Substitutions in a minibinder against a bacterial PadR domain

The target was a bacterial transcription regulator PadR N-terminal domain-containing protein.

Target sequence: MKKPAAPLTPAVFHILLALADGPLHGYAIMQAVEESAGPTPPMGPGTIYGSLQRMEEAGLVKELPAPGDDRRRTFALQPAGRRALAGEAERLARLTALVRSKRLVPDEA

Starting binder: DEEEEDFFDLSEEELERLLDRAFYRVLRFARYAKRNGIKVSFETYIELFLKLLGKDVNYKNISYYIDMLREAFEEEIEEQ

Predicted complex (target, then binder):
Amino acid sequence: MKKPAAPLTPAVFHILLALADGPLHGYAIMQAVEESAGPTPPMGPGTIYGSLQRMEEAGLVKELPAPGDDRRRTFALQPAGRRALAGEAERLARLTALVRSKRLVPDEA
Amino acid sequence: DEEEEDFFDLSEEELERLLDRAFYRVLRFARYAKRNGIKVSFETYIELFLKLLGKDVNYKNISYYIDMLREAFEEEIEEQ
Repeated sequence: MKKPAAPLTPAVFHILLALADGPLHGYAIMQAVEESAGPTPPMGPGTIYGSLQRMEEAGLVKELPAPGDDRRRTFALQPAGRRALAGEAERLARLTALVRSKRLVPDEA
Repeated sequence: DEEEEDFFDLSEEELERLLDRAFYRVLRFARYAKRNGIKVSFETYIELFLKLLGKDVNYKNISYYIDMLREAFEEEIEEQ
């Protein structure tokens, strides 16, 4: 039996989305989140790394070892993180369908 | 978690916002300095970042945020 999960925070959702195509270092994640979430509210390193730390503790992402003398911290999705992203996508699809059923936004212009 | 007995006990969310604000203020200054040909060392940017965070706040993993500031500096200021 699947238990309905709480919605992902915007930071968690956009971090998962940024990592869906492969591992990224922290600054690249921040840039990708800004692009997909928009500039307001800005999600800076405090928000990004705080979320990454909690996500790693929850098993959604992992930090990869840095190659050679590269100091950049790189993160990758774990299988649980990919599942969480997919579940949220399904939730959003349901909510969008509900909104469209109310005829609030034209389906075609 | 009550390991800190400071008058200025900030919530995790408040600490994250403080870090974000400090980061963007430093980055804005670095962008200004670059546009105007003002040479500023990365160590100066670290010092400014830490001053903006304040002396009475204990930041676990502060090196993590300094490393991200370095990444931003290398990509935006130094030109690769």

All structures and outcomes here come from computer prediction, not measurement, and real binding may differ.

1. The first variant changed binder Leu19 to Tyr in helix 1, and Met68 to Arg and Glu76 to Val in helix 4. It ranked far lower than the starting design and had no reliable placement on the target. Leu19 had touched target Gly46, Glu76 had hydrogen-bonded to target Tyr27, and Met68 had nestled among target Gly26, Tyr27, Met30, Pro45 and Tyr49. Burying a charge in that largely nonpolar patch was a plausible cause, though it was not tested alone.

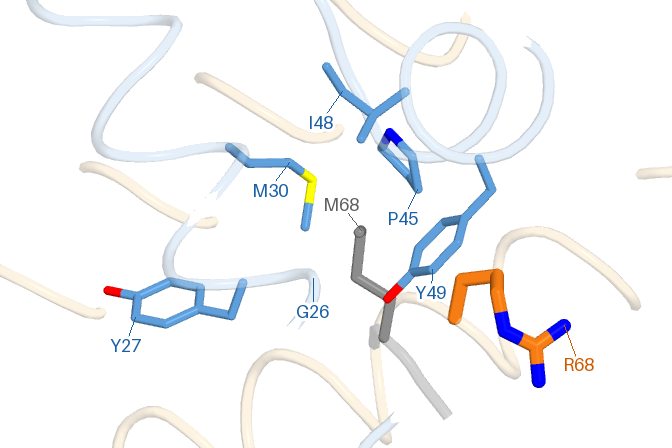
Met68 to Arg near target Tyr27, Met30, Pro45 and Tyr49, with the old side chain gray, the new one orange and target residues blue. These views use one predicted model apiece and draw its polar contacts as dashes; the discussion ignores those that don't recur across predictions.

2. Glu16 to Tyr in helix 1, with Tyr65 to Thr and Glu71 to Asp in helix 4, left the ranking about level, so the starting design remained the best design so far. Tyr16 gave up a salt bridge to target Arg54 and lay against target Gly46 and Gly50. Thr65 kept only the contact with target Pro45. The shorter Asp71 lost hydrogen bonds to target His25 and the Tyr27 backbone but paired with target Arg71 and Arg72, so gains may have offset losses.

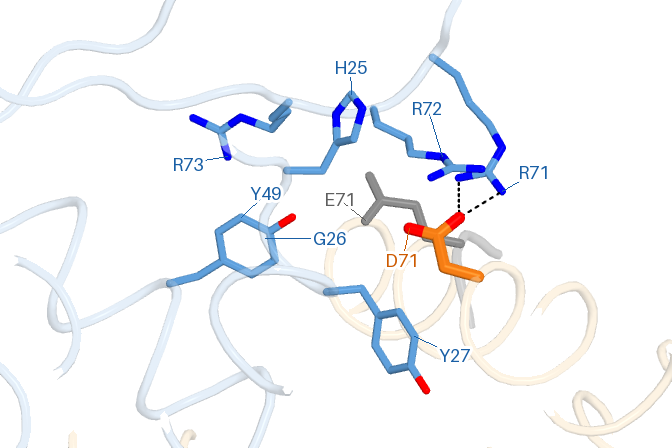
Glu71 to Asp beside target His25, Tyr27, Arg71 and Arg72.

3. With Asp20 to Tyr and Tyr24 to Leu, both in helix 1, the variant ranked about the same and was not kept. Asp20 had hydrogen-bonded to the backbone of target Gly44, Gly46 and Thr47, and to the Thr47 side chain. Tyr20 instead rested on target Pro42, Gly44 and Pro45, while Leu24 lost touch with the target. The ring's packing perhaps made up for the missing hydrogen bonds.

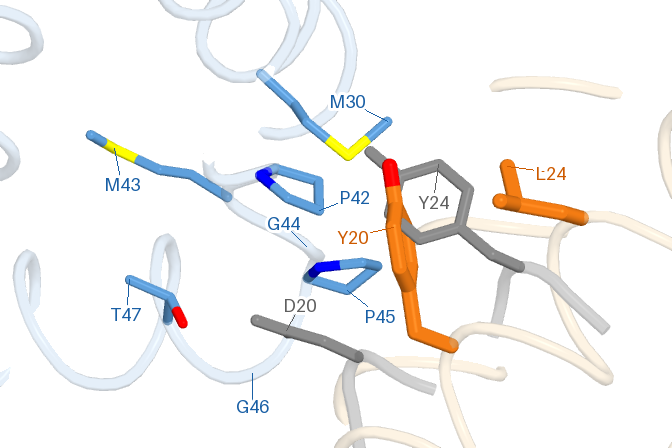
Asp20 to Tyr and Tyr24 to Leu along target Pro42 through Thr47.

4. Combining Phe23 to Val in helix 1 with Tyr64 to Ile and Glu71 to Tyr in helix 4 was expected to hurt, and was dropped. No dependable binding arrangement emerged. Phe23 had covered target Met30 and Pro45, Tyr64 had lain against target Tyr49 and Arg73, and Glu71 had bonded to target His25 and Tyr27. Valine may have been too short to replace the ring at 23, but the blame could not be divided.

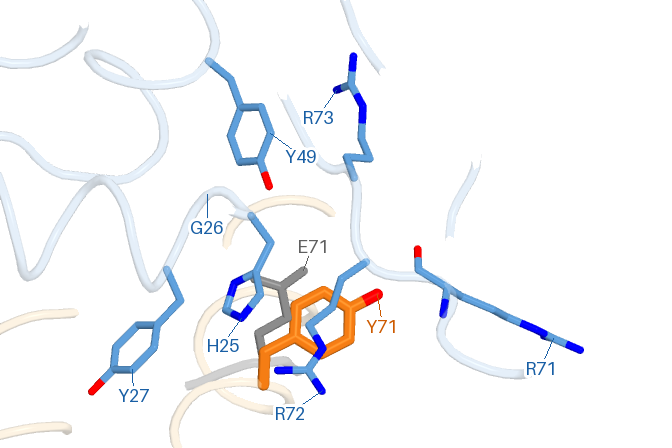
Glu71 to Tyr near target His25, Tyr27 and Arg72.

5. Glu71 to Leu and Glu75 to Leu, a turn apart on helix 4, made little difference to the ranking and were not adopted. Both leucines lay against target Tyr27, as the glutamates had, and Leu71 also kept the contact with target Arg72. The hydrogen bonds from position 71 disappeared, suggesting that nonpolar contact could serve about as well there.

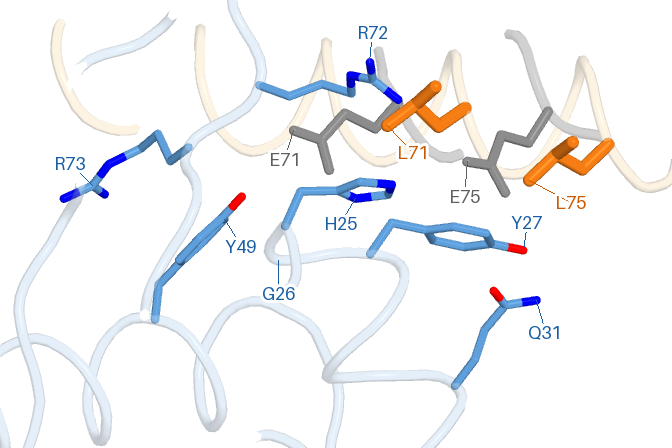
Glu71 to Leu and Glu75 to Leu around target His25, Tyr27 and Arg72.

6. A variant carrying Glu16 to Thr in helix 1 and Tyr64 to Asp in helix 4 ranked far higher and became the best design so far. Thr16 still touched target Gly46 and Asp64 still touched target Tyr49, although the binder's salt bridges to target Arg54 were gone. Elsewhere, binder Tyr24 reached target Met30, binder Tyr65 hydrogen-bonded to the target's Gly46 backbone, and binder Glu75 paired with target Arg72. The smaller side chains may have let both helices settle more favorably, but neither substitution was isolated.

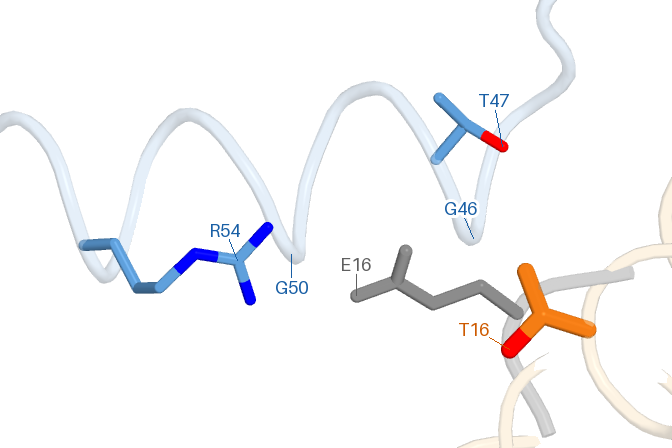
Glu16 to Thr near target Gly46, Thr47 and Arg54.

7. Thr16 to Glu, Asp20 to Leu and Leu27 to Phe, all in helix 1, were expected to hurt badly and were discarded. The prediction found no convincing complex. Position 16, beside target Gly46, had regained its longer side chain, and binder Leu27 had only grazed target Tyr27 and Met30. Leucine at 20 offered neither aspartate's hydrogen bonds to target Gly44, Gly46 and Thr47 nor tyrosine's broad ring, which may have mattered.

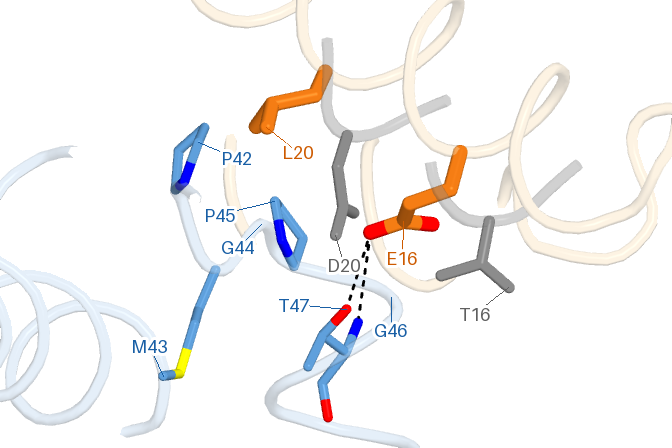
Asp20 to Leu and Thr16 to Glu beside target Gly44, Gly46 and Thr47.

8. Tyr24 to Trp in helix 1, together with Asp64 to Gly and Glu75 to Thr in helix 4, ranked about even with the best design so far, which stayed in place. Trp24 preserved most of the tyrosine's contacts, lying on target Met30, Glu34, Pro42 and Gly44 and hydrogen-bonding to the Met43 backbone. Gly64 only brushed target Tyr49, and Thr75 lost the bonds to target His25 and Arg72. Those helix 4 contacts appeared dispensable in this combination.

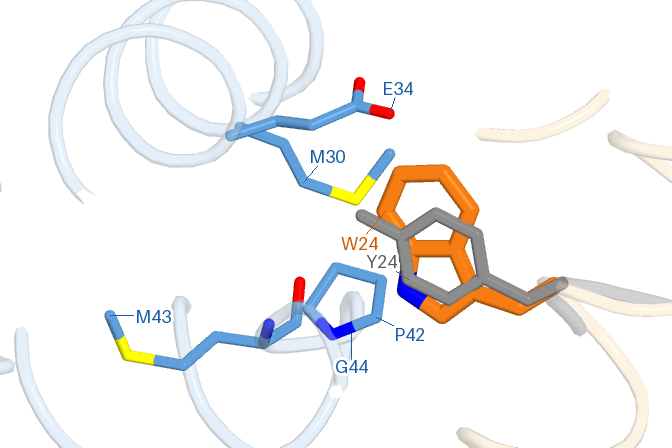
Tyr24 to Trp among target Met30, Glu34, Pro42, Met43 and Gly44.

9. Changing Asp64 to Gly, Tyr65 to Phe and Ala72 to Gly in helix 4 gave a much lower ranking, and the variant was set aside. Its position on the target was uncertain. Phe65 lacked the hydroxyl that had bonded to the target's Gly46 backbone, and Gly72 lacked the methyl that had touched target Tyr27. Gly64 had been tolerated in variant 8, but a second glycine may have left the helix too flexible.

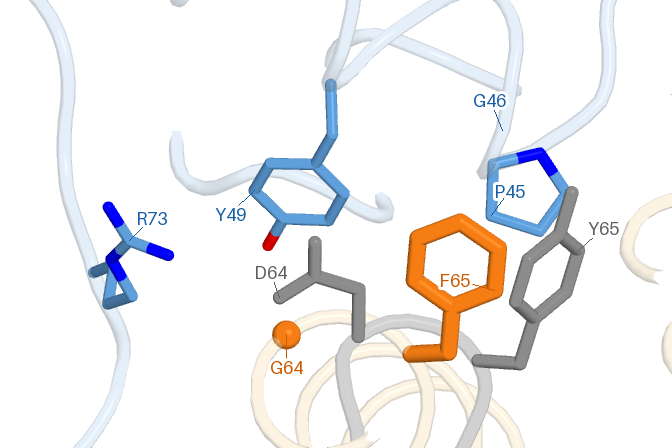
Tyr65 to Phe and Asp64 to Gly near target Pro45, Gly46, Tyr49 and Arg73.

10. Phe23 to Tyr in helix 1, with Arg70 to Gln and Glu74 to Tyr in helix 4, ranked lower and was not retained. Tyr23 still covered target Met30 and Pro45. Gln70 removed a positive charge near target Arg71, and position 74 made no lasting contact before or after. However, binder Tyr24 slipped off target Met30, and binder Glu75 lost its salt bridge to target Arg72. The added hydroxyl at 23 may have suited its nonpolar surroundings poorly.

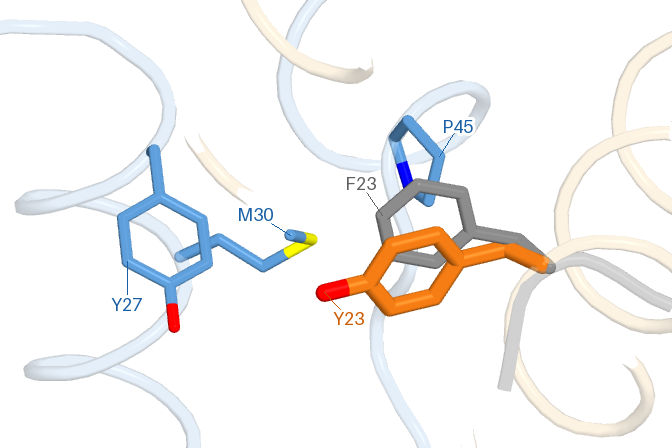
Phe23 to Tyr beside target Tyr27, Met30 and Pro45.

11. The helix 4 pair Tyr65 to Met and Ala72 to Ser was expected to hurt considerably and was not carried forward. Met65 lay on target Pro45, Gly46 and Tyr49 but lost the hydrogen bond to the Gly46 backbone. Ser72 still touched target Tyr27, while binder Tyr24 left target Met30. These modest shifts did not readily explain so large a drop, though serine is more polar than alanine and a poorer helix former.

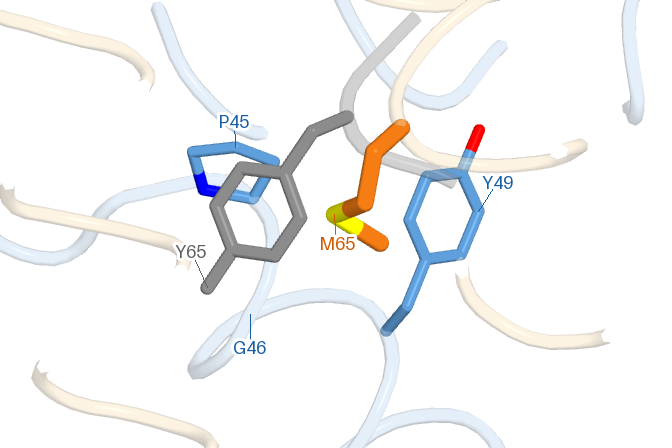
Tyr65 to Met near target Pro45, Gly46 and Tyr49.

12. Tyr65 to Trp and Ala72 to Glu, again in helix 4, ranked far below the best design so far and were rejected. The binder could not be placed with confidence. Tryptophan added bulk where the tyrosine had met target Pro45 and Gly46, and glutamate put length and charge where a methyl had met target Tyr27. Either could have crowded the interface.

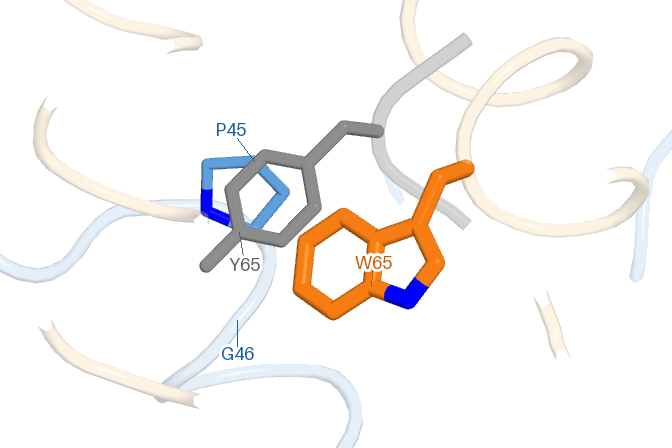
Tyr65 to Trp beside target Pro45 and Gly46.

13. Ala33 to Asn in helix 1, Asp56 to Leu in helix 3 and Tyr65 to Ala in helix 4 together ranked higher, making this the best design so far. Positions 33 and 56 had no lasting target contact in either form. Ala65 touched only target Pro45, giving up the Gly46 hydrogen bond, while binder Thr16 gained contact with target Thr47 and binder Met68 with target Ile48. Removing the ring may have allowed a closer fit, although the other substitutions could have contributed through the binder's fold.

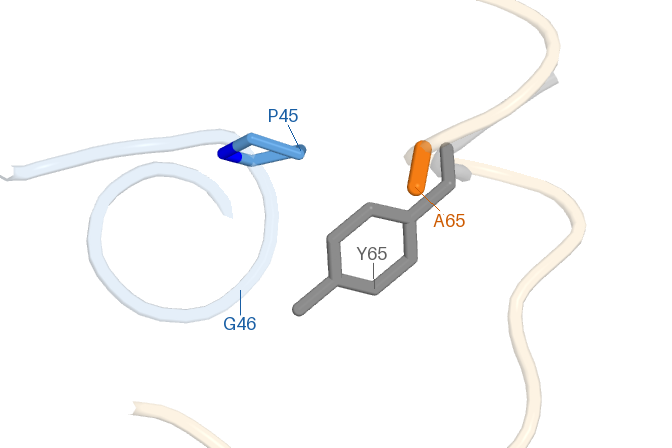
Tyr65 to Ala beside target Pro45 and Gly46.

14. Phe23 to Met in helix 1 and Asp64 to Asn in helix 4 lowered the ranking and were not kept. Met23 held on to target Pro45 but lost Met30. Asp64 had by then formed a salt bridge with target Arg73, which the neutral Asn64 reduced to a hydrogen bond. Binder Arg31 also lost its salt bridge to target Glu34. Since glycine had once been tolerated at 64, losing the ring at 23 may have been the larger cost.

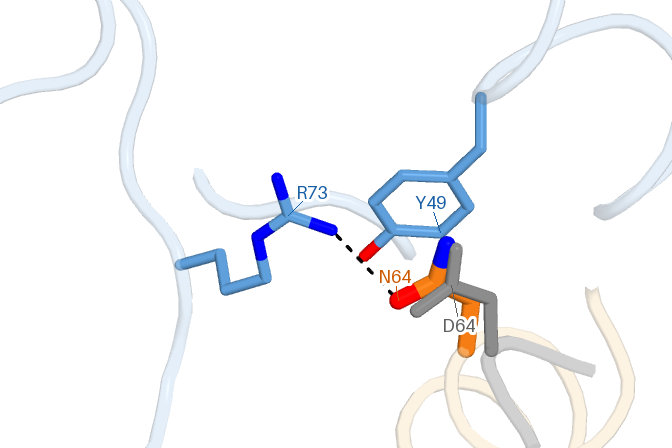
Asp64 to Asn near target Tyr49 and Arg73.

15. A variant with Asp20 to Leu in helix 1 and Glu76 to Trp in helix 4 ranked much lower and was dropped. It yielded no trustworthy complex. Leucine could not reproduce aspartate's hydrogen bonds to target Gly44, Gly46 and Thr47, and tryptophan removed the carboxylate that had bonded to target Tyr27. The result echoed variants 1 and 7, so either position could have been responsible.

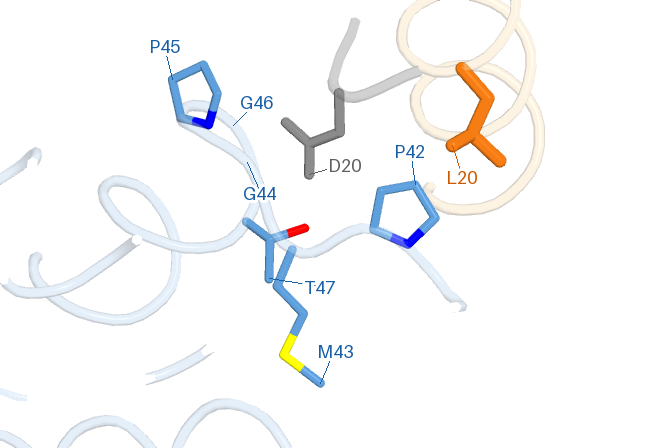
Asp20 to Leu near target Gly44, Gly46 and Thr47, with the variant laid onto the earlier design's pose.

16. Asp20 to Asn, Leu27 to Phe and Arg28 to Asp, all in helix 1, were expected to do substantial harm and were left behind. Asn20 kept hydrogen bonds to target Gly46 and Thr47 but lost the one to the Gly44 backbone. Binder Phe27 pressed against target Tyr27, and position 28 remained out of contact. Binder Arg31 lost its bonds to target Tyr27 and Glu34, and binder Glu75 its bond to target His25. The new ring may have displaced these contacts, or the neutral amide may have suited the target's backbone NH groups less well than a carboxylate.

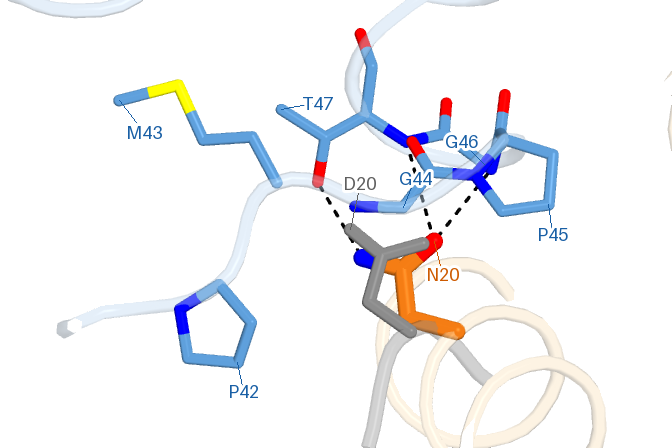
Asp20 to Asn beside target Gly44, Gly46 and Thr47.

17. With Leu19 to Ser, Asp20 to Leu and Leu27 to Ser in helix 1, the ranking fell sharply and the best design so far stood. No reliable binding position was found. Leu19 had only skimmed target Gly46, and Leu27 target Tyr27 and Met30, but serines there may have weakened the helix. Leu20 again removed the hydrogen bonds to target Gly44, Gly46 and Thr47.

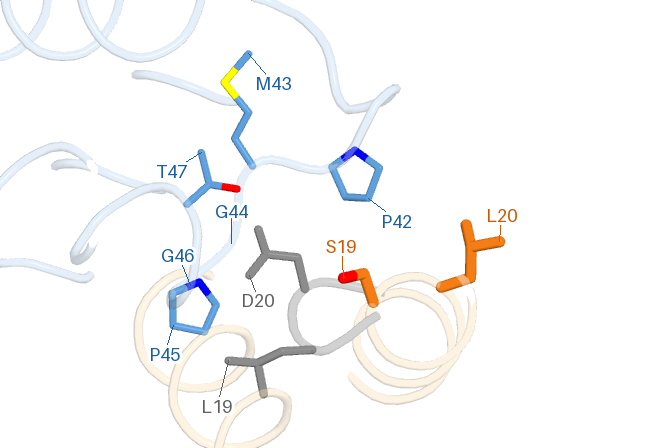
Asp20 to Leu and Leu19 to Ser near target Gly44 through Thr47, with the variant laid onto the earlier design's pose.

18. Asp20 to Asn, Phe23 to Leu and Tyr24 to Phe in helix 1 ranked far lower and were not adopted. The complex was again poorly defined. Together they removed the charge beside target Gly44 through Thr47, the ring over target Met30 and Pro45, and the hydroxyl of the tyrosine lying on target Met30, Glu34, Pro42 and Gly44. Each change was conservative, but their costs may have added up.

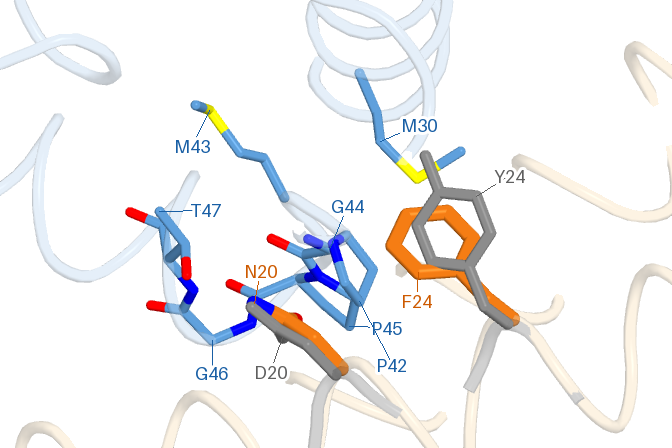
Asp20 to Asn and Tyr24 to Phe near target Met30 and Pro42 through Thr47, with the variant laid onto the earlier design's pose.

19. Glu2 to Tyr in the binder's N-terminal loop and Glu47 to Lys in helix 2 left the ranking essentially unchanged and were not kept. Neither position made lasting contact with the target before or after, which probably explained the lack of effect.

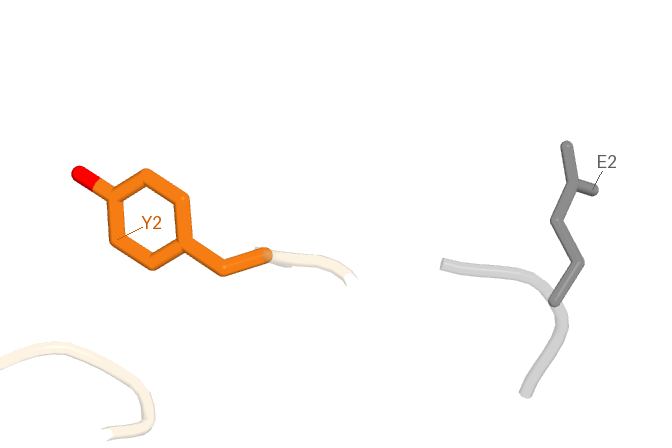
Glu2 to Tyr, with the old binder laid onto the new pose and no target residue close enough to be drawn.

The best design overall was variant 13, which carried Glu16 to Thr, Ala33 to Asn, Asp56 to Leu, Tyr64 to Asp and Tyr65 to Ala. It ranked far higher than the starting design, and its interface was predicted with confidence.

Final binder: DEEEEDFFDLSEEELTRLLDRAFYRVLRFARYNKRNGIKVSFETYIELFLKLLGKLVNYKNISDAIDMLREAFEEEIEEQ

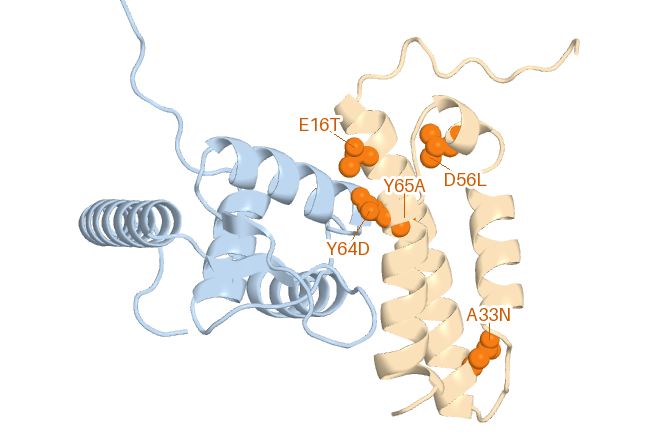
The whole final complex, with the target pale blue, the binder pale orange and side chains that differ from the start as orange spheres.

The predictions favored a binder that met this target with helices 1 and 4, although no substitution was tested alone. At the center they favored nonpolar side chains: Phe23 over target Met30 and Pro45, Met68 reaching from target Tyr27 to Ile48 and Tyr49, and a small Ala72 against target Tyr27. Small residues were also favored at 16 and 65, beside target Pro45 through Thr47, with threonine and alanine in the best design.

Around that center, the favored design used Asp20 to hydrogen-bond to target Gly44, Gly46 and Thr47, and a large aromatic at 24 across target Met30, Glu34 and Pro42. Binder Arg31 and Glu76 bonded to target Tyr27, and binder Arg31, Asp64 and Glu75 paired with target Glu34, Arg73 and Arg72, respectively. Positions 64, 71 and 75 accepted some uncharged replacements, and tyrosine was tolerated at 20 alongside Leu24.

The predictions argued against leucine or asparagine at 20, arginine at 68, and the replacements tried for binder Phe23, Ala72 and Glu76, all of which appeared only in lower-ranking variants.